# Recognition of a DUF2019 domain-containing protein by a helical minibinder

The target is a DUF2019 domain-containing protein with this sequence: MTTQPLISLTLQELVAEFVEVSLQQERAERLLEQSKINRAVRRRFEIRDELKCRDGDQRRMLRDLYDHPSSQVQLNAASSTLFHFPEEARQKIEYLSRWEVGLVALEARTLLSALDKRGWVPT

The starting binder has 64 residues: MSKIKQFLFQFGYRIFGDEDLAQDFVDAFDDDDDDDDDDNYEKLEKKAREVNFSFSKKLKKKKQ

Computed backbone of the complex, before any changes:
């Protein structure tokens, strides 16, 4: 939603923007709009990277989103915090892979495959 | 790269944020299948499910 430079945002504003772009991703996936999906995803990773660069690696703030009403927000938050909370984040991803439907469940299963079968370690 | 491979790359990338792993997901796609330039996103989603099944199998690789 916002186009402000990320470096100018507070931590709380970065977390809010993370939620907003995750909801944009969710809506674009439901509407089958690939270019909008790609834009939201690119912005989300930029936000993740900005949080990582903040003092003390502030991606851990995204843990508060594990209980967000949107399952897409939950998945995006859990996947972005695997380094910090490997057990809790994985439990959230496993829950989404088993009990959600549609693209969120497929994304969660694909993420687990990368962790378990392809040796991927998020840093 | 074909439209379906472009879609599969973006599907992997949205999950991983990692181009190498997104390419591994694309590489699990079997090129022997019908190379359909289908603009129907639901059919592309179905293909992503099929690739995820192949991706979830342990492939023989030199690098583990």
């Amino acid at each position: 939603m916002t186009t402000q430079p990320l470096i100018s945002l507070t931590l709380q504003e970065l977390v809010a923007e993370f939620v907003e772009v995750s909801l944009q991703q969710e809506r674009a996936e439901r509407l089958l709009e690939q270019s909008k999906i790609n834009r939201a995803v690119r912005r989300r990773f930029e936000i993740r990277d900005e949080l990582k660069c903040r003092d003390g690696d502030q991606r851990r703030m995204l843990r508060d989103l594990y209980d967000h009403p949107s399952s897409q927000v939950q998945l995006n938050a859990a996947s972005s915090t695997l380094f910090h909370f490997p057990e809790e984040a994985r439990q959230k991803i496993e829950y989404l892979s088993r009990w959600e439907v549609g693209l969120v469940a497929l994304e969660a299963r694909t993420l687990l495959s990368a962790l378990d079968k392809r040796g991927w370690v998020p840093t | 790269m074909s439209k379906i491979k472009q879609f599969l790359f973006q599907f992997g990338y949205r999950i991983f944020g990692d181009e190498d792993l997104a390419q591994d997901f694309v590489d699990a796609f079997d090129d022997d299948d019908d190379d359909d330039d289908d603009d129907n996103y639901e059919k592309l989603e179905k293909k992503a499910r099929e690739v995820n099944f192949s991706f979830s199998k342990k492939l023989k690789k030199k690098k583990q």

The site is largely helical. Target Leu106, Thr110, Leu111, Ala114 and Trp120 offer a mostly nonpolar surface, met by binder Phe11, Ile15 and Phe16 from helix 1 and Leu21 and Phe25 from helix 2. Nearby, binder Tyr13 rests on target Val41 and Phe45, while binder Arg14 pairs with target Glu29 and Glu107.

All structures and outcomes here are computed predictions rather than measurements, and real binding may differ. Each mutant is made from and compared with the current lead, initially the starting binder.

## 1. R14K and E42D

Together, R14K and E42D have a neutral influence on predicted binding. In binder helix 1, Lys14 reproduces the arginine's salt bridges to target Glu29 and Glu107, its packing against Val41 and Glu107, and its backbone hydrogen bond to Arg44. Either long, positive side chain apparently fits. Binder position 42, in helix 3, makes no lasting contact as either acid. Neither substitution is kept.

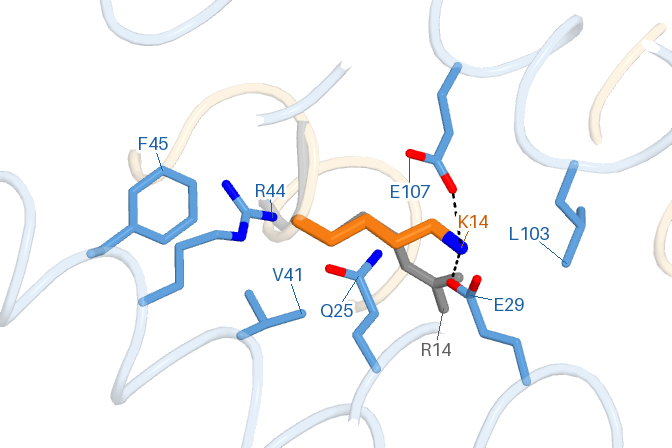
R14K, with the old side chain gray, the new one orange and target residues, including Glu29, Val41, Arg44 and Glu107, blue. Here and below, any dashes link polar atoms that lie close in one sampled model; only those that persist from model to model count as bonds in the text.

## 2. A48Y and L59I

A48Y with L59I is expected to leave binding about as it is. Binder Ala48 in helix 3 only grazes target Leu106, and binder Leu59 in helix 4 has no stable partner. The mutant cannot be placed reliably on the target, so the tie is weak evidence that a large ring fits at position 48. The current lead stays.

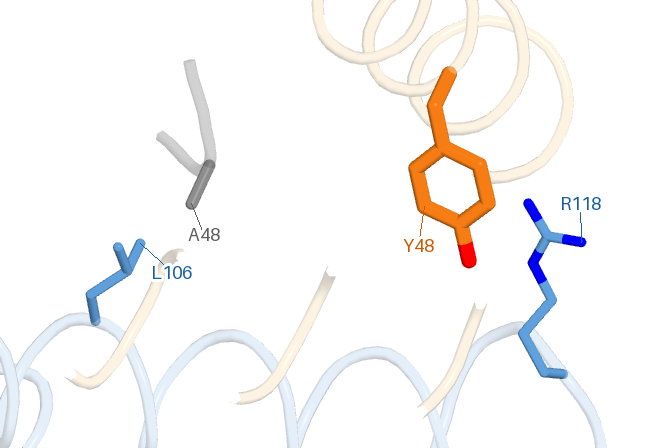
Binder substitution A48Y, shown with target Leu106 and Arg118.

## 3. F11D

According to the structural model, F11D decreases binding to the target. Binder Phe11 lies against target Leu106, Glu107 and Thr110. Aspartate removes that broad nonpolar face and would bring a negative charge near the target glutamate. Either effect could explain the loss, although the mutant's own arrangement is uncertain. Phe11 is retained.

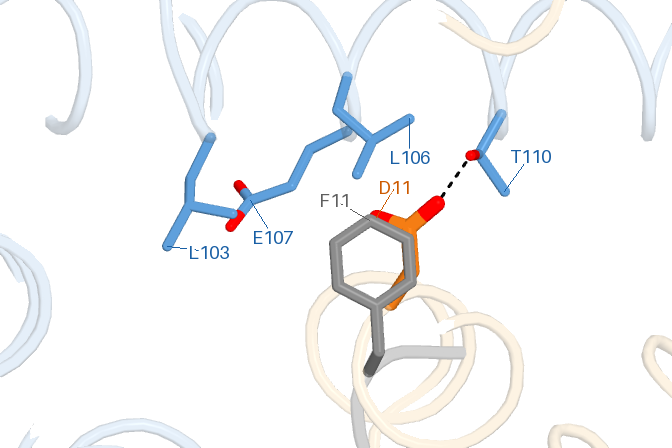
Binder substitution F11D, with target Leu103, Leu106, Glu107 and Thr110.

## 4. D18L, L59D and K61E

The mutant carrying D18L, L59D and K61E has lower predicted affinity than the current lead. Binder Asp18, in a loop, brushes target Trp120, while binder Leu59 and Lys61 in helix 4 make no persistent contact. These sparse contacts do not explain the loss, and the mutant has no dependable bound structure. It is set aside.

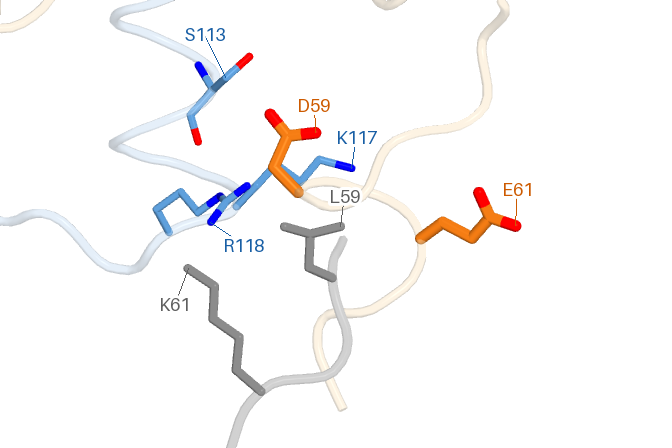
Binder substitutions L59D and K61E, with target Ser113, Lys117 and Arg118.

## 5. A28I, N52S and S56T

With A28I, N52S and S56T, computed binding comes out about equal to that of the current lead. Binder Ser52 preserves the loop asparagine's hydrogen bond to target Thr110 but packs against Leu106 instead. Binder Thr56 turns a glancing contact with target Ser113 into a hydrogen bond. Meanwhile, binder position 28 loses its faint contact with target Arg118, and binder Phe11 leaves target Thr110. Gains and losses may cancel, and nothing is carried forward.

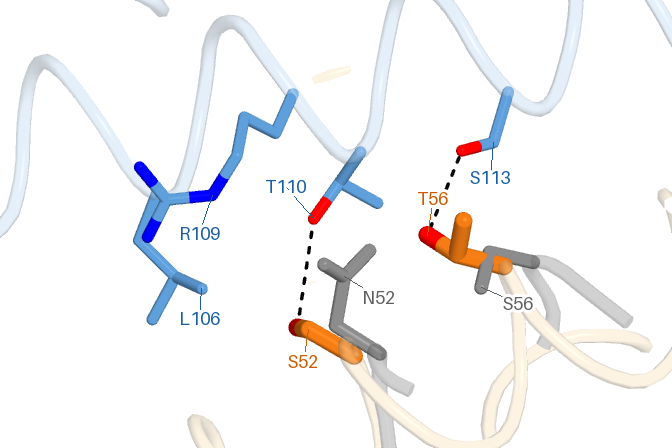
Binder substitutions N52S and S56T, with target Leu106, Arg109, Thr110 and Ser113.

## 6. R14V

R14V, within the binding region, has a neutral influence on modelled binding. Binder Val14 gives up the salt bridges but still packs against target Val41 and Glu107 and keeps the backbone hydrogen bond to Arg44. The binder shifts, and its Tyr13 parts from target Phe45. The charge pairs thus seem dispensable, perhaps because their attraction only just repays the cost of shedding water. The current lead keeps Arg14.

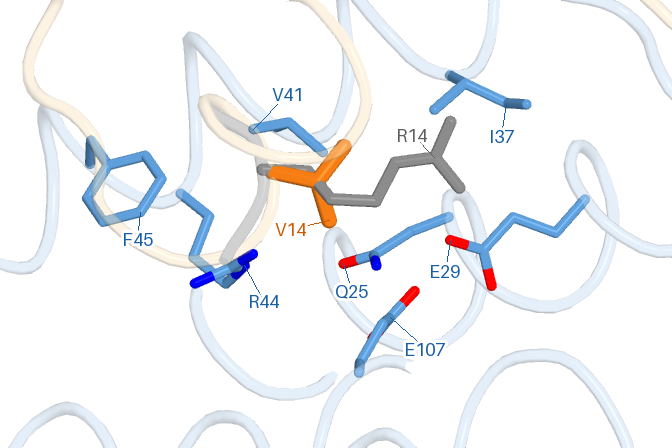
Binder substitution R14V, with target Glu29, Val41, Arg44 and Glu107.

## 7. F11L, R14E and F25D

Combining F11L, R14E and F25D is expected to weaken binding. The binder loses the Phe11 and Phe25 rings, both of which cover target Thr110, and its position 14 becomes negative where it faced target Glu29 and Glu107. Lost packing and repulsion are both plausible, but no reliable complex emerges and the effects cannot be separated. The mutant is dropped.

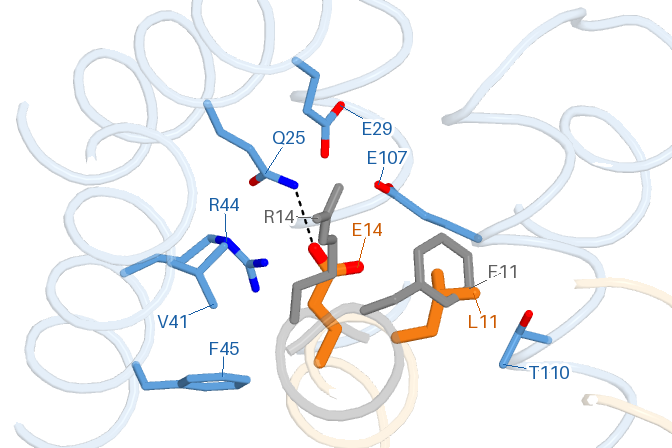
Binder substitutions R14E and F11L, with target Glu29, Val41, Glu107 and Thr110.

## 8. Q10L and I15H

In the structural model, Q10L with I15H decreases binding. Along binder helix 1, Gln10 meets target Asn38, and Ile15 fits against target Glu107, Thr110 and Leu111. A polar ring may suit that space less well than a compact, branched side chain, but losing the glutamine could also matter. The mutant's placement is unresolved, and the current lead stands.

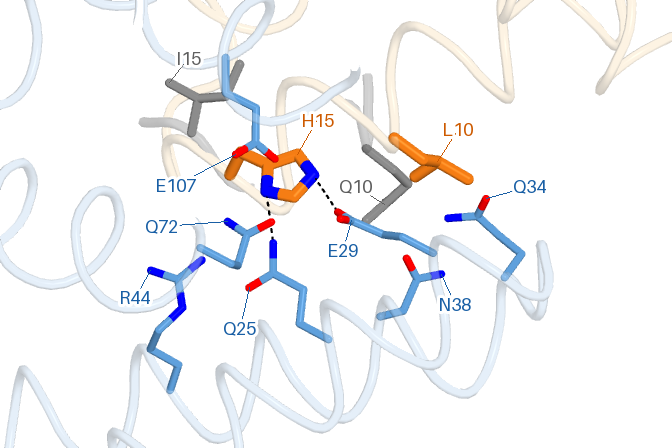
Binder substitutions I15H and Q10L, with target Glu29, Gln34, Asn38 and Glu107.

## 9. F7L, Y13F and F16M

For the mutant with F7L, Y13F and F16M, predicted affinity falls below that of the current lead. Binder Phe7 skims target Gln34, Tyr13 covers target Val41 and Phe45, and Phe16 sits against target Thr110, Ala114 and Trp120. All the replacements are hydrophobic, which suggests that hydrophobicity alone is insufficient on helix 1. No trustworthy complex shows what is lost, and none is kept.

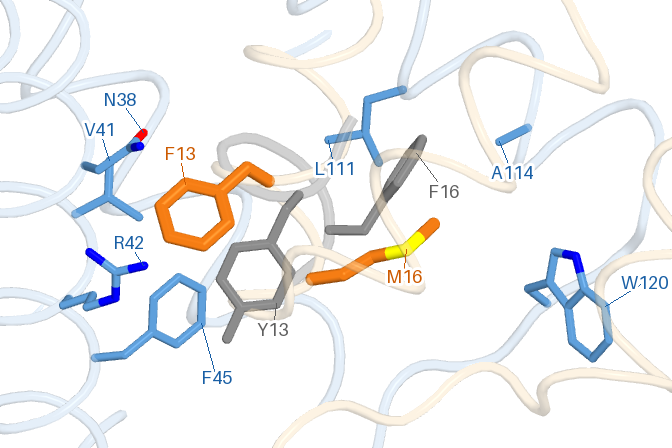
Binder substitutions F16M and Y13F, with target Val41, Phe45, Ala114 and Trp120.

## 10. Y41F

Y41F, in binder helix 3, is predicted to have a neutral influence on binding. Without its hydroxyl, the ring still meets target Leu32 but no longer Leu103, and binder Gln10 loses touch with target Asn38. Neither the hydroxyl nor these contacts appear to contribute much. The binder keeps Tyr41.

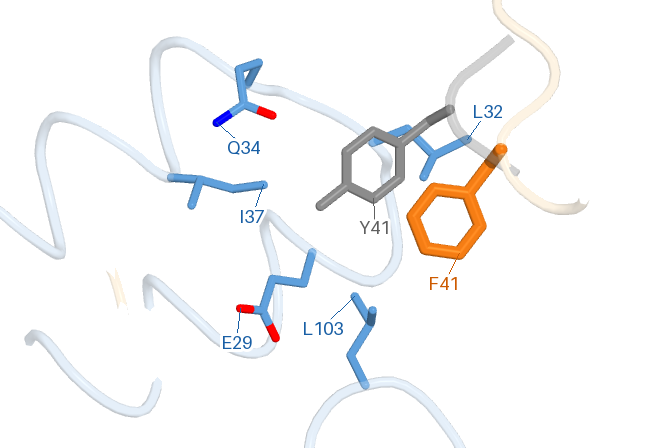
Binder substitution Y41F, with target Leu32, Gln34, Ile37 and Leu103.

## 11. R14F

R14F is expected to weaken binding. Losing the salt bridges to target Glu29 and Glu107 is an unlikely sole cause, since valine loses them without penalty. More probably, a rigid ring fits poorly where flexible arginine and lysine or small valine are accommodated. The mutant's geometry is too uncertain to confirm this, and it is discarded.

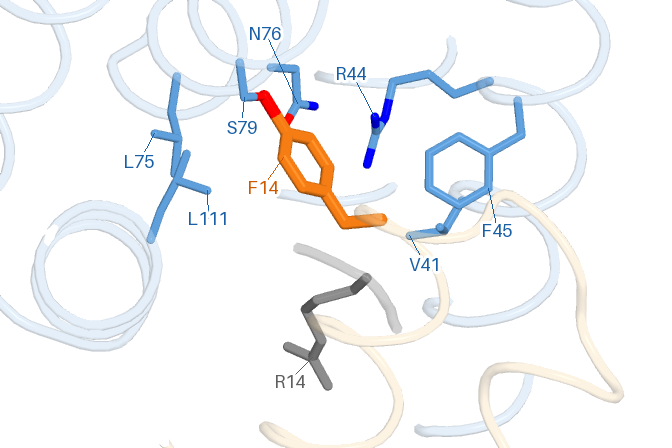
Binder substitution R14F, with target Val41, Arg44, Phe45 and Leu111.

## 12. F16W, G17K and L21W

According to the model, F16W, G17K and L21W together decrease binding. Binder Phe16 and Leu21 both lean on target Trp120, while the binder's loop residue Gly17 lightly touches target Phe45. Enlarging all three could crowd this corner or strain the turn after helix 1, though no clear bound arrangement is obtained. The current lead is unchanged.

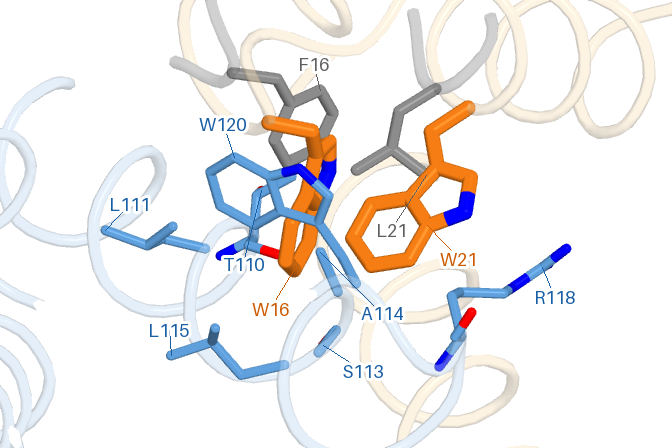
Binder substitutions F16W and L21W, with target Thr110, Leu111, Ala114 and Trp120.

## 13. Y13V and F25L

The mutant with Y13V and F25L shows lower computed affinity than the current lead. Both substitutions shrink aromatic binder residues: Tyr13 over target Val41 and Phe45, and Phe25 over target Thr110. The smaller side chains may fail to reach those surfaces, but the mutant docks ambiguously and either change could be responsible. Both rings stay.

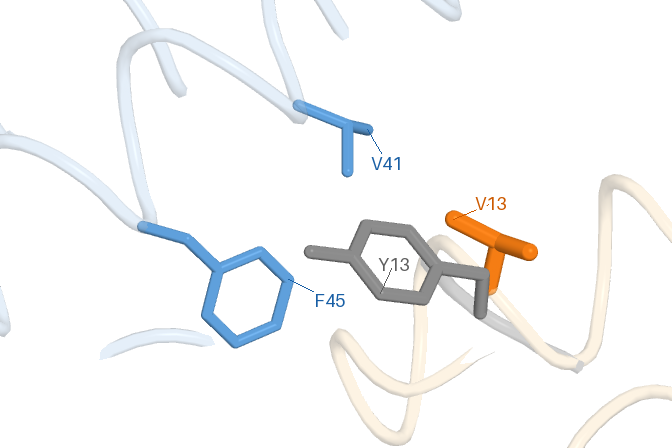
Binder substitution Y13V, with target Val41 and Phe45.

## 14. F16K and E42Q

With F16K and E42Q, predicted binding comes out weaker than for the current lead. Lysine would put a charge where binder Phe16 meets target Ala114 and Trp120, whereas binder Glu42 has no regular partner. Position 16 is the likelier cause, but it is not changed alone and the mutant's position is ill defined. Neither substitution is adopted.

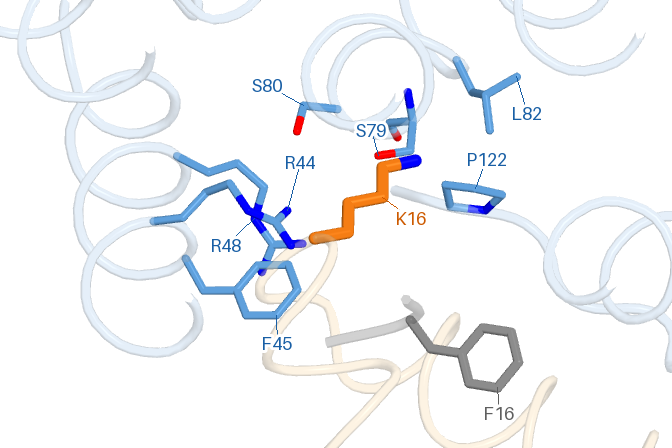
Binder substitution F16K, with target Arg44, Phe45, Arg48 and Leu82.

## 15. L44F and K58R

L44F with K58R favors predicted binding to the target. Binder Leu44 in helix 3 has no lasting contact, but Phe44 reaches target Leu106. Binder position 58 stays unengaged as arginine. The binder also resettles, so that its Gln10 hydrogen bonds to target Gln34 and its Val51 meets target Gly102 and Leu103. Broader nonpolar coverage may explain the gain, though neither substitution is tested alone. This mutant becomes the current lead.

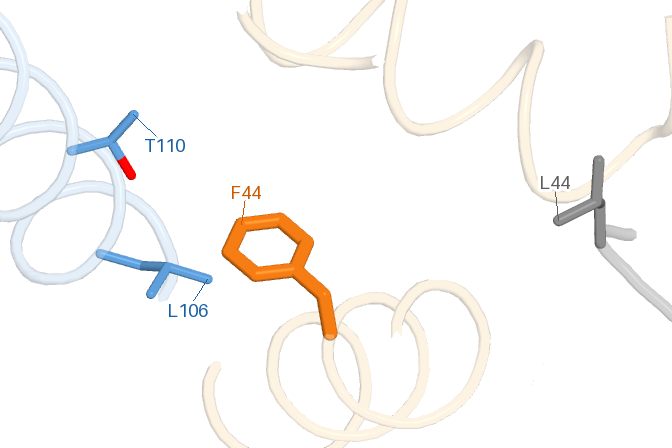
Binder substitution L44F, with target Leu106 and Thr110.

## 16. A48S

A48S is expected to weaken binding. Binder Ala48 now lies at the fringe of target Leu103 and Leu106. Serine would place a small polar group beside these leucines and is also less favorable in a helix. Both explanations are tentative, since neither this mutant nor the earlier one with tyrosine here is placed with confidence. Ala48 remains.

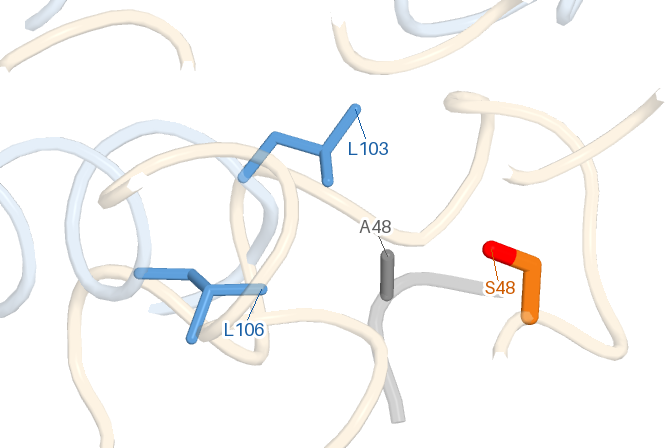
Binder substitution A48S, with target Leu103 and Leu106.

## 17. F16Y

The structural model indicates that F16Y decreases binding. In the current lead, binder Phe16 nestles against target Ala114 and Trp120. Tyrosine adds only a hydroxyl, which may lack room or a hydrogen bonding partner there. Its geometry is unsettled, but the result agrees with the losses in mutants containing methionine, tryptophan or lysine here. Phe16 is kept.

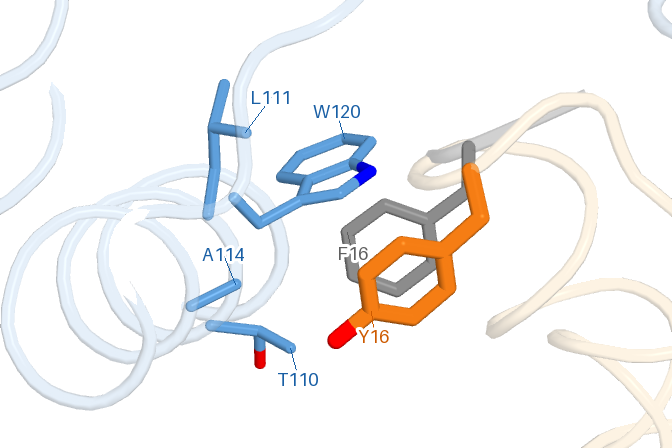
Binder substitution F16Y, with target Thr110, Leu111, Ala114 and Trp120.

## 18. K47M

The K47M mutant has far higher predicted affinity than the current lead. Binder Lys47 in helix 3 has no stable partner, whereas Met47 lies against target Leu106 and Arg109. Flexible and uncharged, methionine plausibly suits both the leucine and the arginine's hydrocarbon stem.

As the binder shifts, its Phe11 gains target Leu103, its Ala48 settles onto target Leu106, and its Glu50 forms a salt bridge with target Arg109. These gains apparently outweigh binder Gln10's release of target Gln34 and binder Arg14's lost packing against target Glu29. K47M is carried forward.

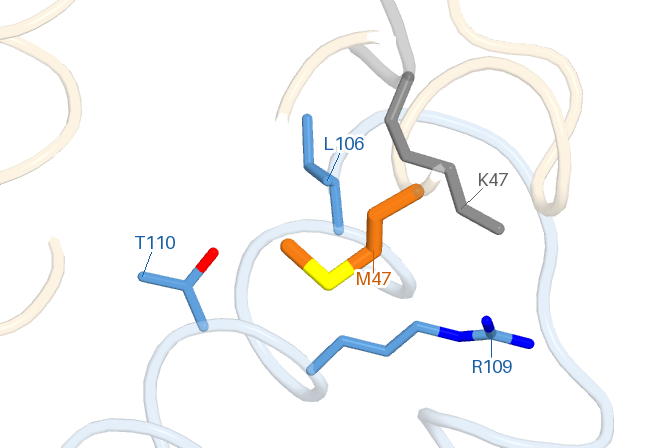
Binder substitution K47M, with target Leu106, Arg109 and Thr110.

## 19. I15T, L21D and A28L

With I15T, L21D and A28L, modelled binding comes out stronger than for the current lead. Binder Thr15, branched like isoleucine, keeps target Thr110 and Leu111 while releasing Glu107. In binder helix 2, Asp21 replaces packing against target Trp120 with a hydrogen bond, for which the indole NH is a natural donor, and Leu28 rests on target Arg118, which alanine scarcely reaches.

Binder Phe16 also gains target Thr110 and Leu111, and binder Gly17 forms a backbone hydrogen bond to target Arg48. The credit belongs to the set, and all three substitutions are kept.

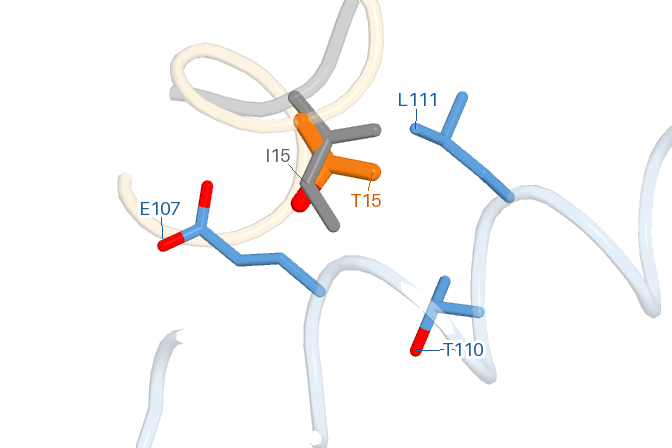
Binder substitution I15T, with target Glu107, Thr110 and Leu111.

## The final design

The best design overall carries I15T, L21D, A28L, L44F, K47M and K58R: MSKIKQFLFQFGYRTFGDEDDAQDFVDLFDDDDDDDDDDNYEKFEKMAREVNFSFSKRLKKKKQ

It is predicted to bind far better than the starting binder, and its interface is modelled with confidence. In this complex, binder Arg58, unengaged when introduced, forms a salt bridge with target Glu29, touches Leu32 and hydrogen bonds to Gln34. Binder Glu19 pairs with target Arg42.

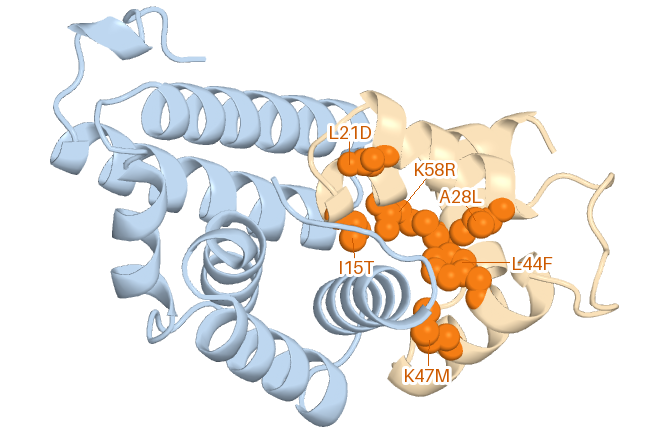
The final complex, with the target pale blue, the binder pale orange and side chains that differ from the start as orange spheres.

## What this target wants from a binder

The predictions favor an aromatic core on binder helix 1, with Phe11 against target Leu103, Leu106 and Thr110, and Phe16 against target Leu111, Ala114 and Trp120. The binder's Tyr13 and Phe25 rings also seem useful, though they are only changed in combinations.

They also favor nonpolar coverage of target Leu106 and Arg109 from binder helix 3. Methionine at binder position 47 gives the clearest gain, alongside Phe44 and Ala48. Binder Thr15, Asp21 and Leu28 are favored as a group, supplying compact packing, a hydrogen bond to target Trp120 and reach toward target Arg118.

Binder position 14 accepts arginine, lysine or valine, so fit appears to matter more there than salt bridges. On the binder, the predictions disfavor phenylalanine at 14, aspartate at 11, serine at 48 and even an added hydroxyl on Phe16.